# Nanobody substitutions against NAD(P)H-quinone oxidoreductase subunit N

The target was subunit N of NAD(P)H-quinone oxidoreductase from the cyanobacterium Microcystis aeruginosa.

Target sequence: MALLTTGKPFIRDLEQYGALGVYAPLEGGYEGRYQRRLRATGYNVLHITARGLGDLSAYLTGIHGVRPPHLGKKNIGREAAVGPVYFIPPIATYQLENLPPKSKGLVIWIIESFVLSSEEKQYLINLSQQEPRLKFVLELGGERYFRWQPLSKSLIAA

Starting nanobody (VHH, 122 residues): EVQLVESGGGVVQPGGSLRLSCAASGFIFRISGLYWYRQAAGIERELIASIRFGGSTEYADSVKGRFTISRDNSENTMYLQMNSLRAEDTGLYYCVKPNYRYGGPGPGDLVWGQGTLVTVSS

Modelled complex:
Amino acid sequence: MALLTTGKPFIRDLEQYGALGVYAPLEGGYEGRYQRRLRATGYNVLHITARGLGDLSAYLTGIHGVRPPHLGKKNIGREAAVGPVYFIPPIATYQLENLPPKSKGLVIWIIESFVLSSEEKQYLINLSQQEPRLKFVLELGGERYFRWQPLSKSLIAA
Amino acid sequence: EVQLVESGGGVVQPGGSLRLSCAASGFIFRISGLYWYRQAAGIERELIASIRFGGSTEYADSVKGRFTISRDNSENTMYLQMNSLRAEDTGLYYCVKPNYRYGGPGPGDLVWGQGTLVTVSS
């Protein structure tokens, strides 16, 4: 069994800062190792992509309605986009309310986070500070070696 | 058990102000979205304001600019500041918490308070 030698420092920093930006080699597998270490430590881990979710803050903290394509036919009704709206619960609230009793908290691991604005990243930082059981890990890009930093250091300076 | 208790309703003249409160218990308040609905006589309940975990707010066009939703997580209390009240604002005002479920219609999983009555009359 190979030990993840950077697992303790990673978890320590995640717990200290609440939100981390990570950079990983193009070859995959690193996220799975860290996610397994997080679960072994007692965290629930939700894995999502930032791409295609629209406003990520709305997805995480608001009721998000999606109107699914109706069999590929836009003109079934008299008005565009008419049809049932499927409500997607605010994912952060939903997952936190449904944590097992012994869980240390929720880590939301977000791939393709390079599409997120500085405002969206700041919002995630604020959420993790408001709710200690909520942590974020954002994959910001690829690099030769796996590394991480507080998410706040990835923000664009004014 | 989720409990939502509204207060602050009353009789007010047009142009006046009221502040509604909703005391909440039985759930983790700081991570929940919360709503204000109202119901005038003969009309279906209308969503008028919402506040999310993280503080984002939304308003119905009929109240935008006049009403302000806010929350105090330390007191587990949501507020609705209502300014420039009109006769059309008369109705029963409800504090509402969603019970979140995938695939459901959303609003059908709401937990409602008993309401507080607001009467705007000259």

The site on the target combined nonpolar surface, including Ile63, Pro89, Pro90, Leu96 and Leu127, with polar Thr61 and Thr93 and acidic Glu97 and Glu131. All structures and binding outcomes here were computed, and none was measured.

Each design was made from the best so far, called the template, and compared with it. Numbering is sequential along each chain rather than by an antibody scheme, and residues belong to the binder unless marked as the target's.

## I28P, G33A, G104T, G106S

Ile28 in CDR1 grazed target Arg133, and Gly104 in CDR3 grazed target Phe87; the other two glycines had no stable contact. Introducing these four substitutions gave a decline in predicted binding. Pro28 rested against target Glu97, but Arg52, Phe53 and Tyr102 each lost a contact. Adding proline while removing three glycines may have constrained the loops unfavorably.

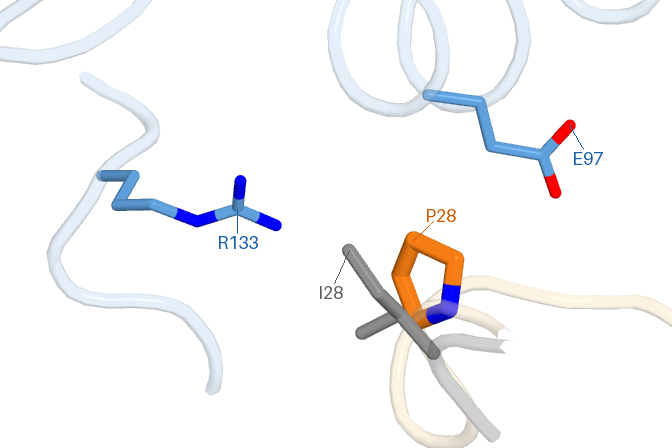
I28P near target Glu97 and Arg133, with the old side chain gray, the new one orange and target residues blue. Dashes in these pictures mark polar contacts in a single prediction; the description keeps to bonds found in a majority of the models.

## Y102W, G103M, G104F, P107A

In CDR3, Tyr102 lay against target Ile88, Pro89 and Tyr94, both glycines brushed target Phe87, and Pro107 had no steady partner. This variant, set against the template, was a weaker predicted binder. Trp102 traded target Tyr94 for Phe87, Phe104 reached target Pro68, and Tyr100 left target Pro89. The added bulk may have disturbed existing packing.

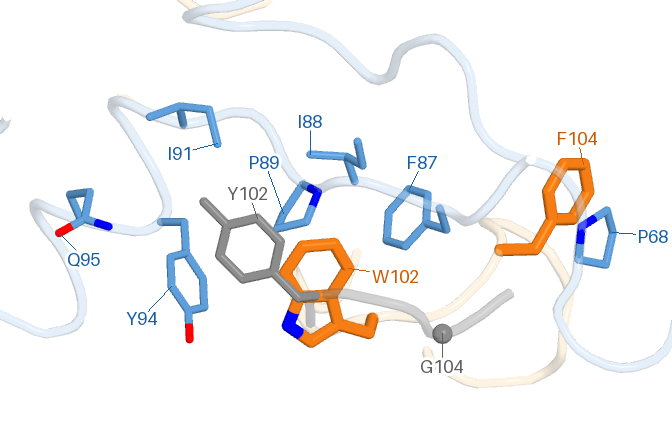
Y102W and G104F among target residues including Pro68, Phe87 and Tyr94.

## F53T

Phe53 in CDR2 nestled among target Thr61, Ala92, Leu127, Glu131 and Leu134, with a backbone hydrogen bond to that threonine. On evaluation, this design was predicted to bind far more weakly than the template. It could not be placed reliably on the target. Small, polar threonine probably failed to fill this largely hydrophobic pocket.

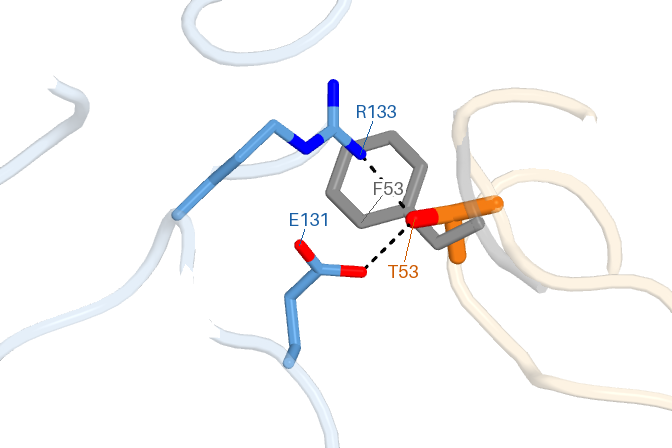
F53T near target Glu131 and Arg133, with the template overlaid on the new pose.

## Y100F

Tyr100 in CDR3 contacted target Ile63, Pro89, Pro90 and Thr93. Introducing phenylalanine lowered predicted binding. The pose shifted: the ring kept both prolines but exchanged target Ile63 and Thr93 for Phe87 and Tyr94, and Ile31 lost target Leu96. The cost may have come from this rearrangement, since no hydrogen bond was seen for the removed hydroxyl.

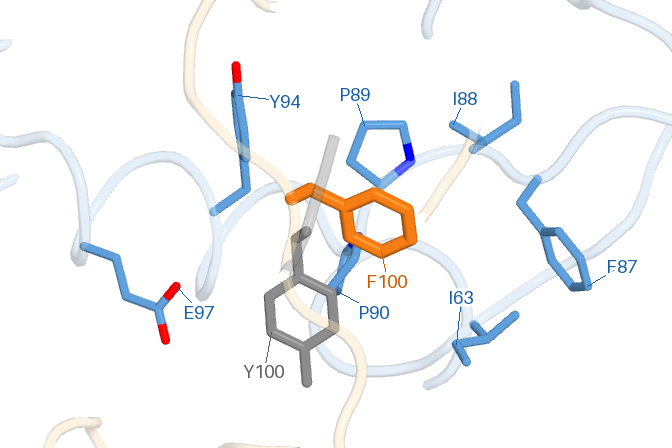
Y100F among target residues including Ile63, Phe87, Pro89 and Pro90.

## R30Y

Arg30 in CDR1 formed a salt bridge with target Glu131, close to the like charge of target Arg133. The tyrosine variant was a far weaker predicted binder than the template. No dependable pose emerged, suggesting that the salt bridge outweighed any nearby repulsion.

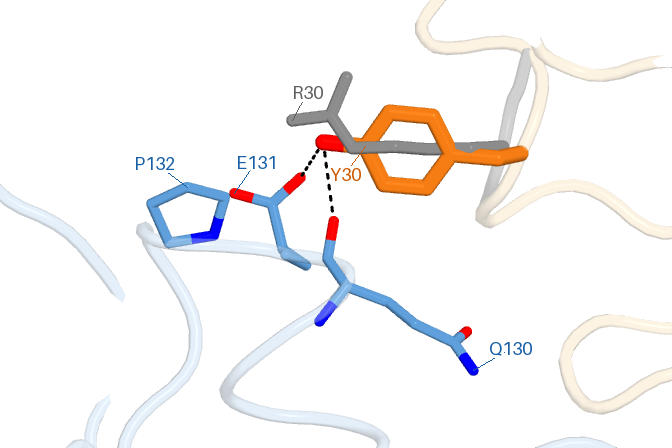
R30Y near target Gln130, Glu131 and Pro132, with the template overlaid on the new pose.

## Y100M

The template's Tyr100 still spanned target Ile63, Pro89, Pro90 and Thr93. Evaluated with methionine there, the binder was predicted to bind about as strongly as the template, which was kept. In a shifted pose, Met100 touched target Pro90, Thr93 and Tyr94, and Ser32 gained a hydrogen bond to target Glu97. CDR1 gains may have offset packing lost by Tyr102. Neither ring nor hydroxyl appeared essential at position 100.

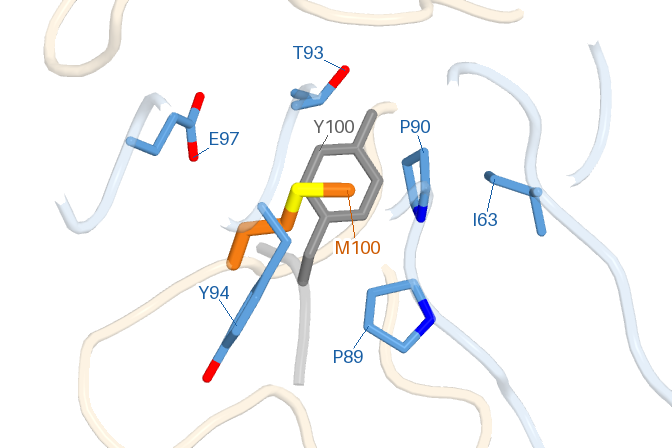
Y100M among target residues including Pro90, Thr93 and Tyr94.

## I28T, I31V, G104E, G108A

Ile31 in CDR1 touched target Leu96, Glu97 and Glu131 and made a backbone hydrogen bond to target Thr93. Ile28 and Gly104 made glancing contacts, and Gly108 had no steady one. Introducing the set gave a slight decline in predicted binding. Val31 kept the hydrogen bond but lost target Glu97, Glu104 formed a salt bridge with target Lys74, and Ala108 met target Phe87. These contacts, mostly gains, did not explain the decline.

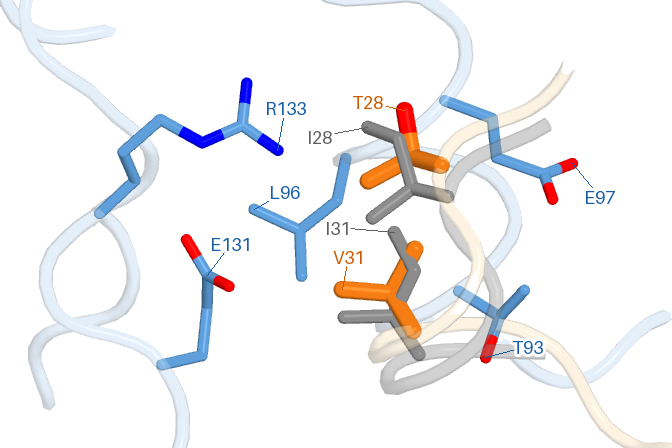
I31V and I28T near target Thr93, Leu96, Glu97, Glu131 and Arg133.

## F53S, G55M

Phe53 filled the pocket by target Leu127 and Leu134, while nearby Gly55 had no lasting contact. Set against the template, this variant was a far weaker binder in the model. Its placement was uncertain. As with threonine, an emptied pocket was a plausible cause, though Met55 may have contributed.

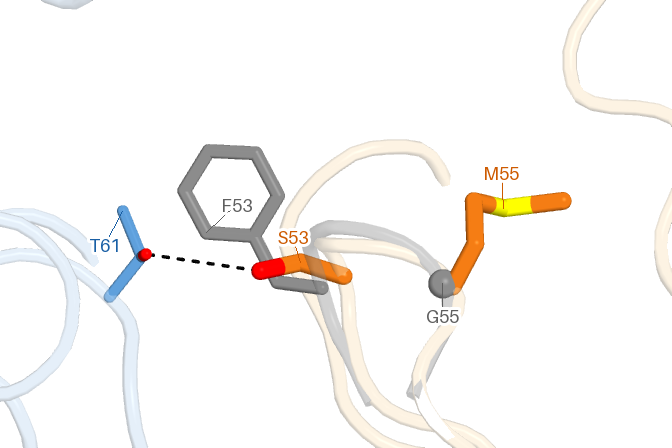
F53S and G55M near target Thr61, with the template overlaid on the new pose.

## I28T, F53L, N99D, G106S

Phe53 occupied its pocket and Ile28 skimmed target Arg133, while Asn99 and Gly106 in CDR3 lacked stable partners. On evaluation, this design was expected to bind about as strongly as the template, which stayed. Leu53 held target Thr61, Ala92 and Glu131. Pro105 gained target Ile63 and Pro89, while Ile31 lost its backbone hydrogen bond. Leucine probably preserved enough hydrophobic packing, though compensation elsewhere was possible.

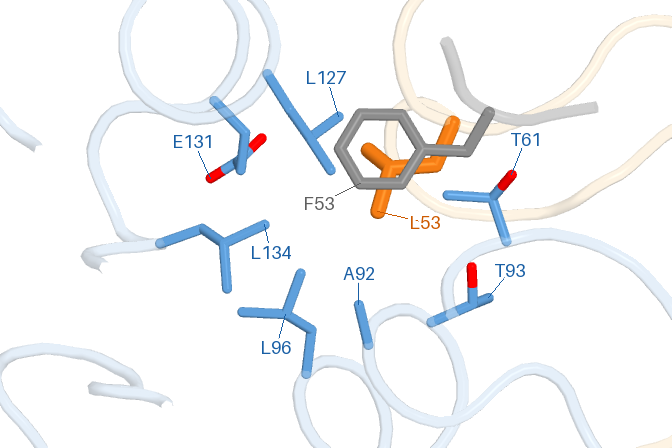
F53L among target residues including Thr61, Ala92, Leu127 and Leu134.

## I28Y, G33L

In CDR1, Ile28 only just reached target Arg133, and Gly33 made no consistent contact. Introducing the two larger side chains improved predicted binding, and this design became the template. Tyr28 lay against target Glu131 and hydrogen-bonded to it, Leu33 met target Ile63, and Gly104 gained a backbone-to-backbone hydrogen bond with target Phe87. Phe53 lost its hydrogen bond. Pairing a donor with an acid and leucine with nonpolar surface could each have helped, but neither was tested alone.

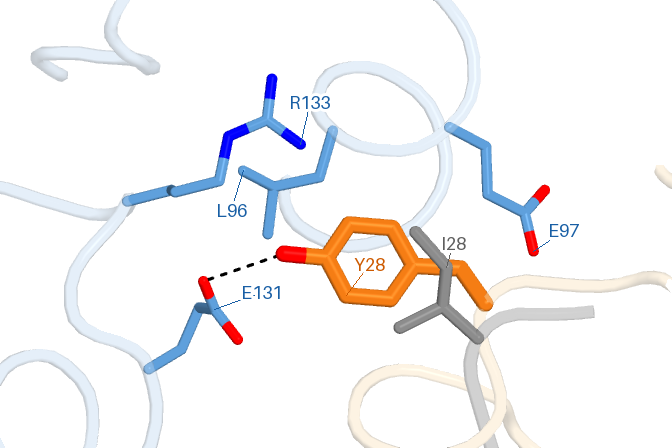
I28Y near target Leu96, Glu97, Glu131 and Arg133.

## G103I, P105F

In the new template, Gly103 shared a backbone hydrogen bond with target Phe87, and Pro105 brushed target Val85 and Phe87. This variant was a roughly equivalent predicted binder and was not carried forward. Ile103 contacted target Tyr86 and Ile88, and Phe105 reached target Pro84. Losing the hydrogen bond, along with contacts from Tyr102 and Pro107, may have cancelled those gains.

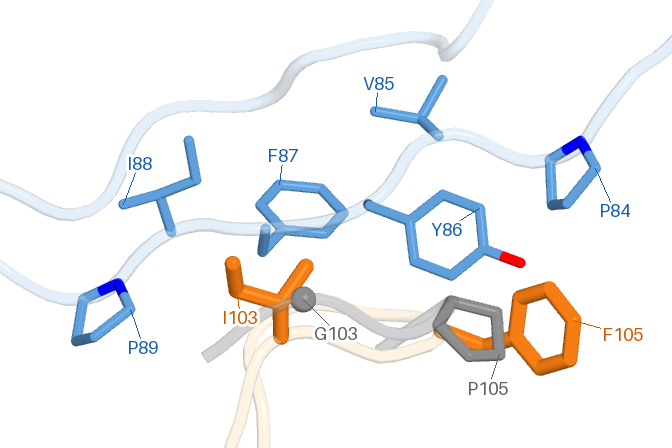
G103I and P105F along target Pro84 through Pro89.

## Y28R, L33Y, G54Y, G104W

Tyr28, Leu33 and Gly104 engaged target Glu131, Ile63 and Phe87 respectively, while Gly54 in CDR2 grazed target Leu127 and Gln130. On evaluation, this design was predicted to bind far more weakly than the template. No trustworthy pose was found. Crowding across all three loops was plausible, but no single substitution could be blamed.

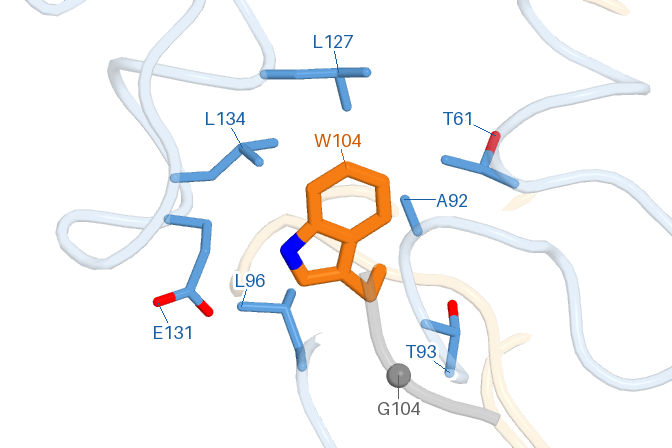
G104W with target residues including Thr61, Leu96 and Leu127, with the template overlaid on the new pose.

## I31V

Ile31 sat against target Thr93, Leu96 and Glu131, with its backbone hydrogen-bonded to that threonine. Introducing valine improved predicted binding, making this the template. Val31 gave up packing against target Thr93 but kept the rest. Tyr28 gained target Leu96 and Glu97, and Ser32 hydrogen-bonded to the latter. Trimming one carbon may have let CDR1 settle closer. The earlier, slightly unfavorable design containing I31V had lacked Tyr28 and carried three other substitutions.

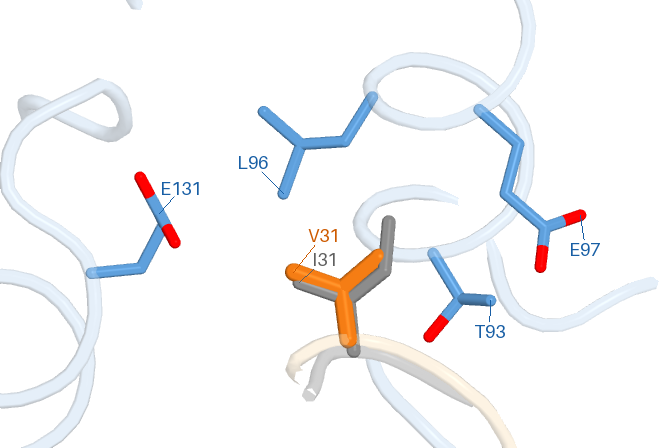
I31V near target Thr93, Leu96, Glu97 and Glu131.

## K97N

Lys97 in CDR3 formed a salt bridge with target Glu97. The asparagine variant, set against the template, was a far weaker predicted binder. Its pose was unresolved. A shorter, neutral side chain presumably could not replace the charge pair.

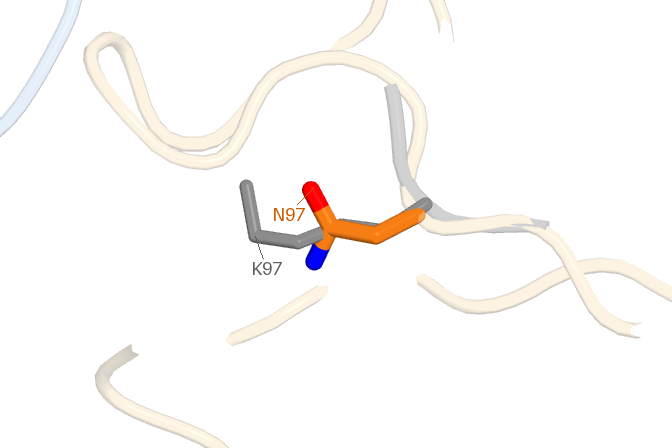
K97N with the template overlaid on the new pose and no target residue close enough to draw.

## S32A, G103L, P105V, P107K

Ser32 hydrogen-bonded to target Glu97, Pro107 leaned on target Phe87, and Gly103 and Pro105 skimmed the same target stretch. On evaluation, this design was predicted to bind more strongly than the template and replaced it. Leu103 contacted target Ile63, Phe87, Ile88 and Pro89, Val105 met target Pro84 and Tyr86, and Lys107 retained target Phe87. Broader nonpolar packing probably outweighed the lost serine hydrogen bond, though individual contributions were not separated.

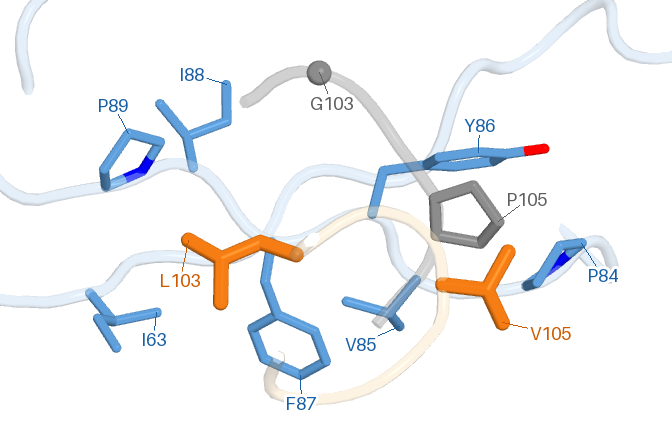
G103L and P105V near target Ile63 and Pro84 through Pro89, with the previous template overlaid on the new pose.

## R52N, L103W

Arg52 in CDR2 lay against target Ala58 and Thr61, while Leu103 bridged target Ile63 and the Phe87 strand. Introducing this pair gave a large decline in predicted binding. Asn52 kept only target Thr61, and Trp103 sat against target Pro89, Ile91 and Tyr94. Pro98 and Tyr100 lost target Ile63, while framework residues met target His70. Either oversized tryptophan or the shortened residue 52 may have displaced the binder.

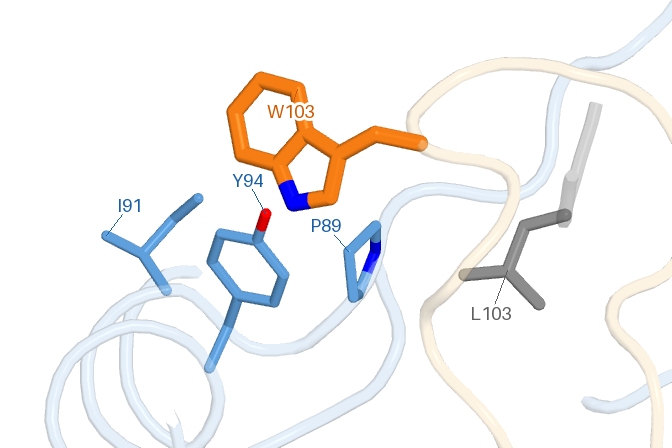
L103W near target Pro89, Ile91 and Tyr94, with the template overlaid on the new pose.

## V105M

Val105 in CDR3 touched target Pro84 and Tyr86. The methionine variant was about equivalent to the template in predicted binding, so valine stayed. Met105 kept both partners, suggesting that extra length added little here.

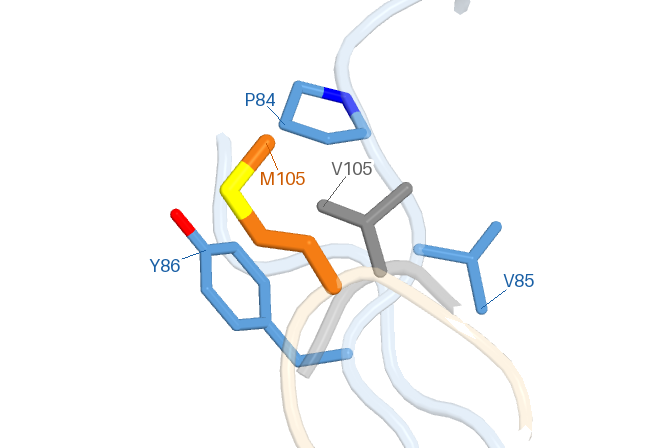
V105M near target Pro84, Val85 and Tyr86.

## R52F, F53L, G104F, V105F

Arg52 and Phe53 both touched target Thr61, Gly104 hydrogen-bonded to target Phe87, and Val105 covered target Pro84 and Tyr86. On evaluation, this design was predicted to bind more weakly than the template. Phe105 kept valine's partners, but Phe52 traded target Ala58 for Gly62, and Leu53 lost target Leu127 and Leu134. Hydrogen bonds from positions 28 and 104 also disappeared. Several losses probably added up.

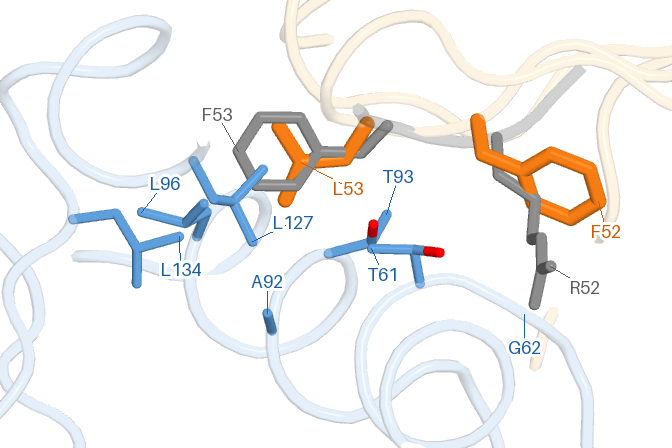
F53L and R52F among target residues including Thr61, Gly62, Leu127 and Leu134.

## I28Y, I31V, S32A, G33L, G103L, P105V and P107K together

The best design carried these seven substitutions. It was predicted to bind far better than the starting nanobody, with a confidently modelled interface.

Final sequence: EVQLVESGGGVVQPGGSLRLSCAASGFYFRVALLYWYRQAAGIERELIASIRFGGSTEYADSVKGRFTISRDNSENTMYLQMNSLRAEDTGLYYCVKPNYRYLGVGKGDLVWGQGTLVTVSS

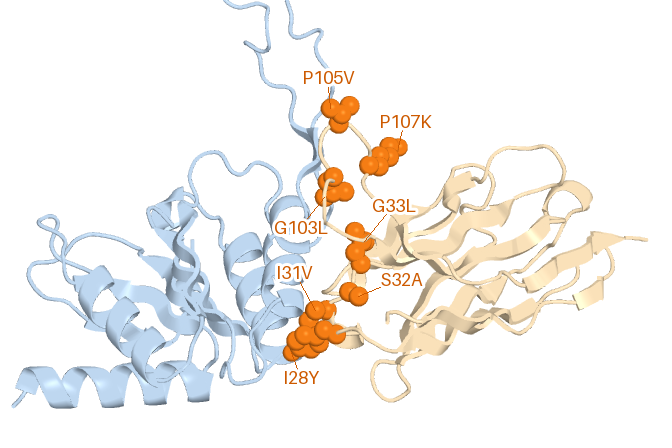
The final complex, with the target pale blue, the binder pale orange and side chains that differ from the start as orange spheres.

## What the predictions favored

The predictions favored positive charges at binder positions 30 and 97, facing target Glu131 and Glu97, and a large hydrophobic residue at 53. Phenylalanine reached more of that pocket than leucine, which was tolerated in one combination. In CDR1, they favored Tyr28 beside target Glu131 together with Leu33 on target Ile63, and in that setting the smaller valine at 31.

In CDR3, tyrosine or methionine served at 100. Leu103 and valine or methionine at 105 covered the target's nonpolar stretch from Pro84 to Pro89, while Gly104 supplied a backbone hydrogen bond.

The predictions disfavored neutral replacements at either salt bridge, small polar residues at 53, phenylalanine at 100, and Asn52 combined with Trp103. Every design that replaced Gly104 also fared worse, though always alongside other substitutions.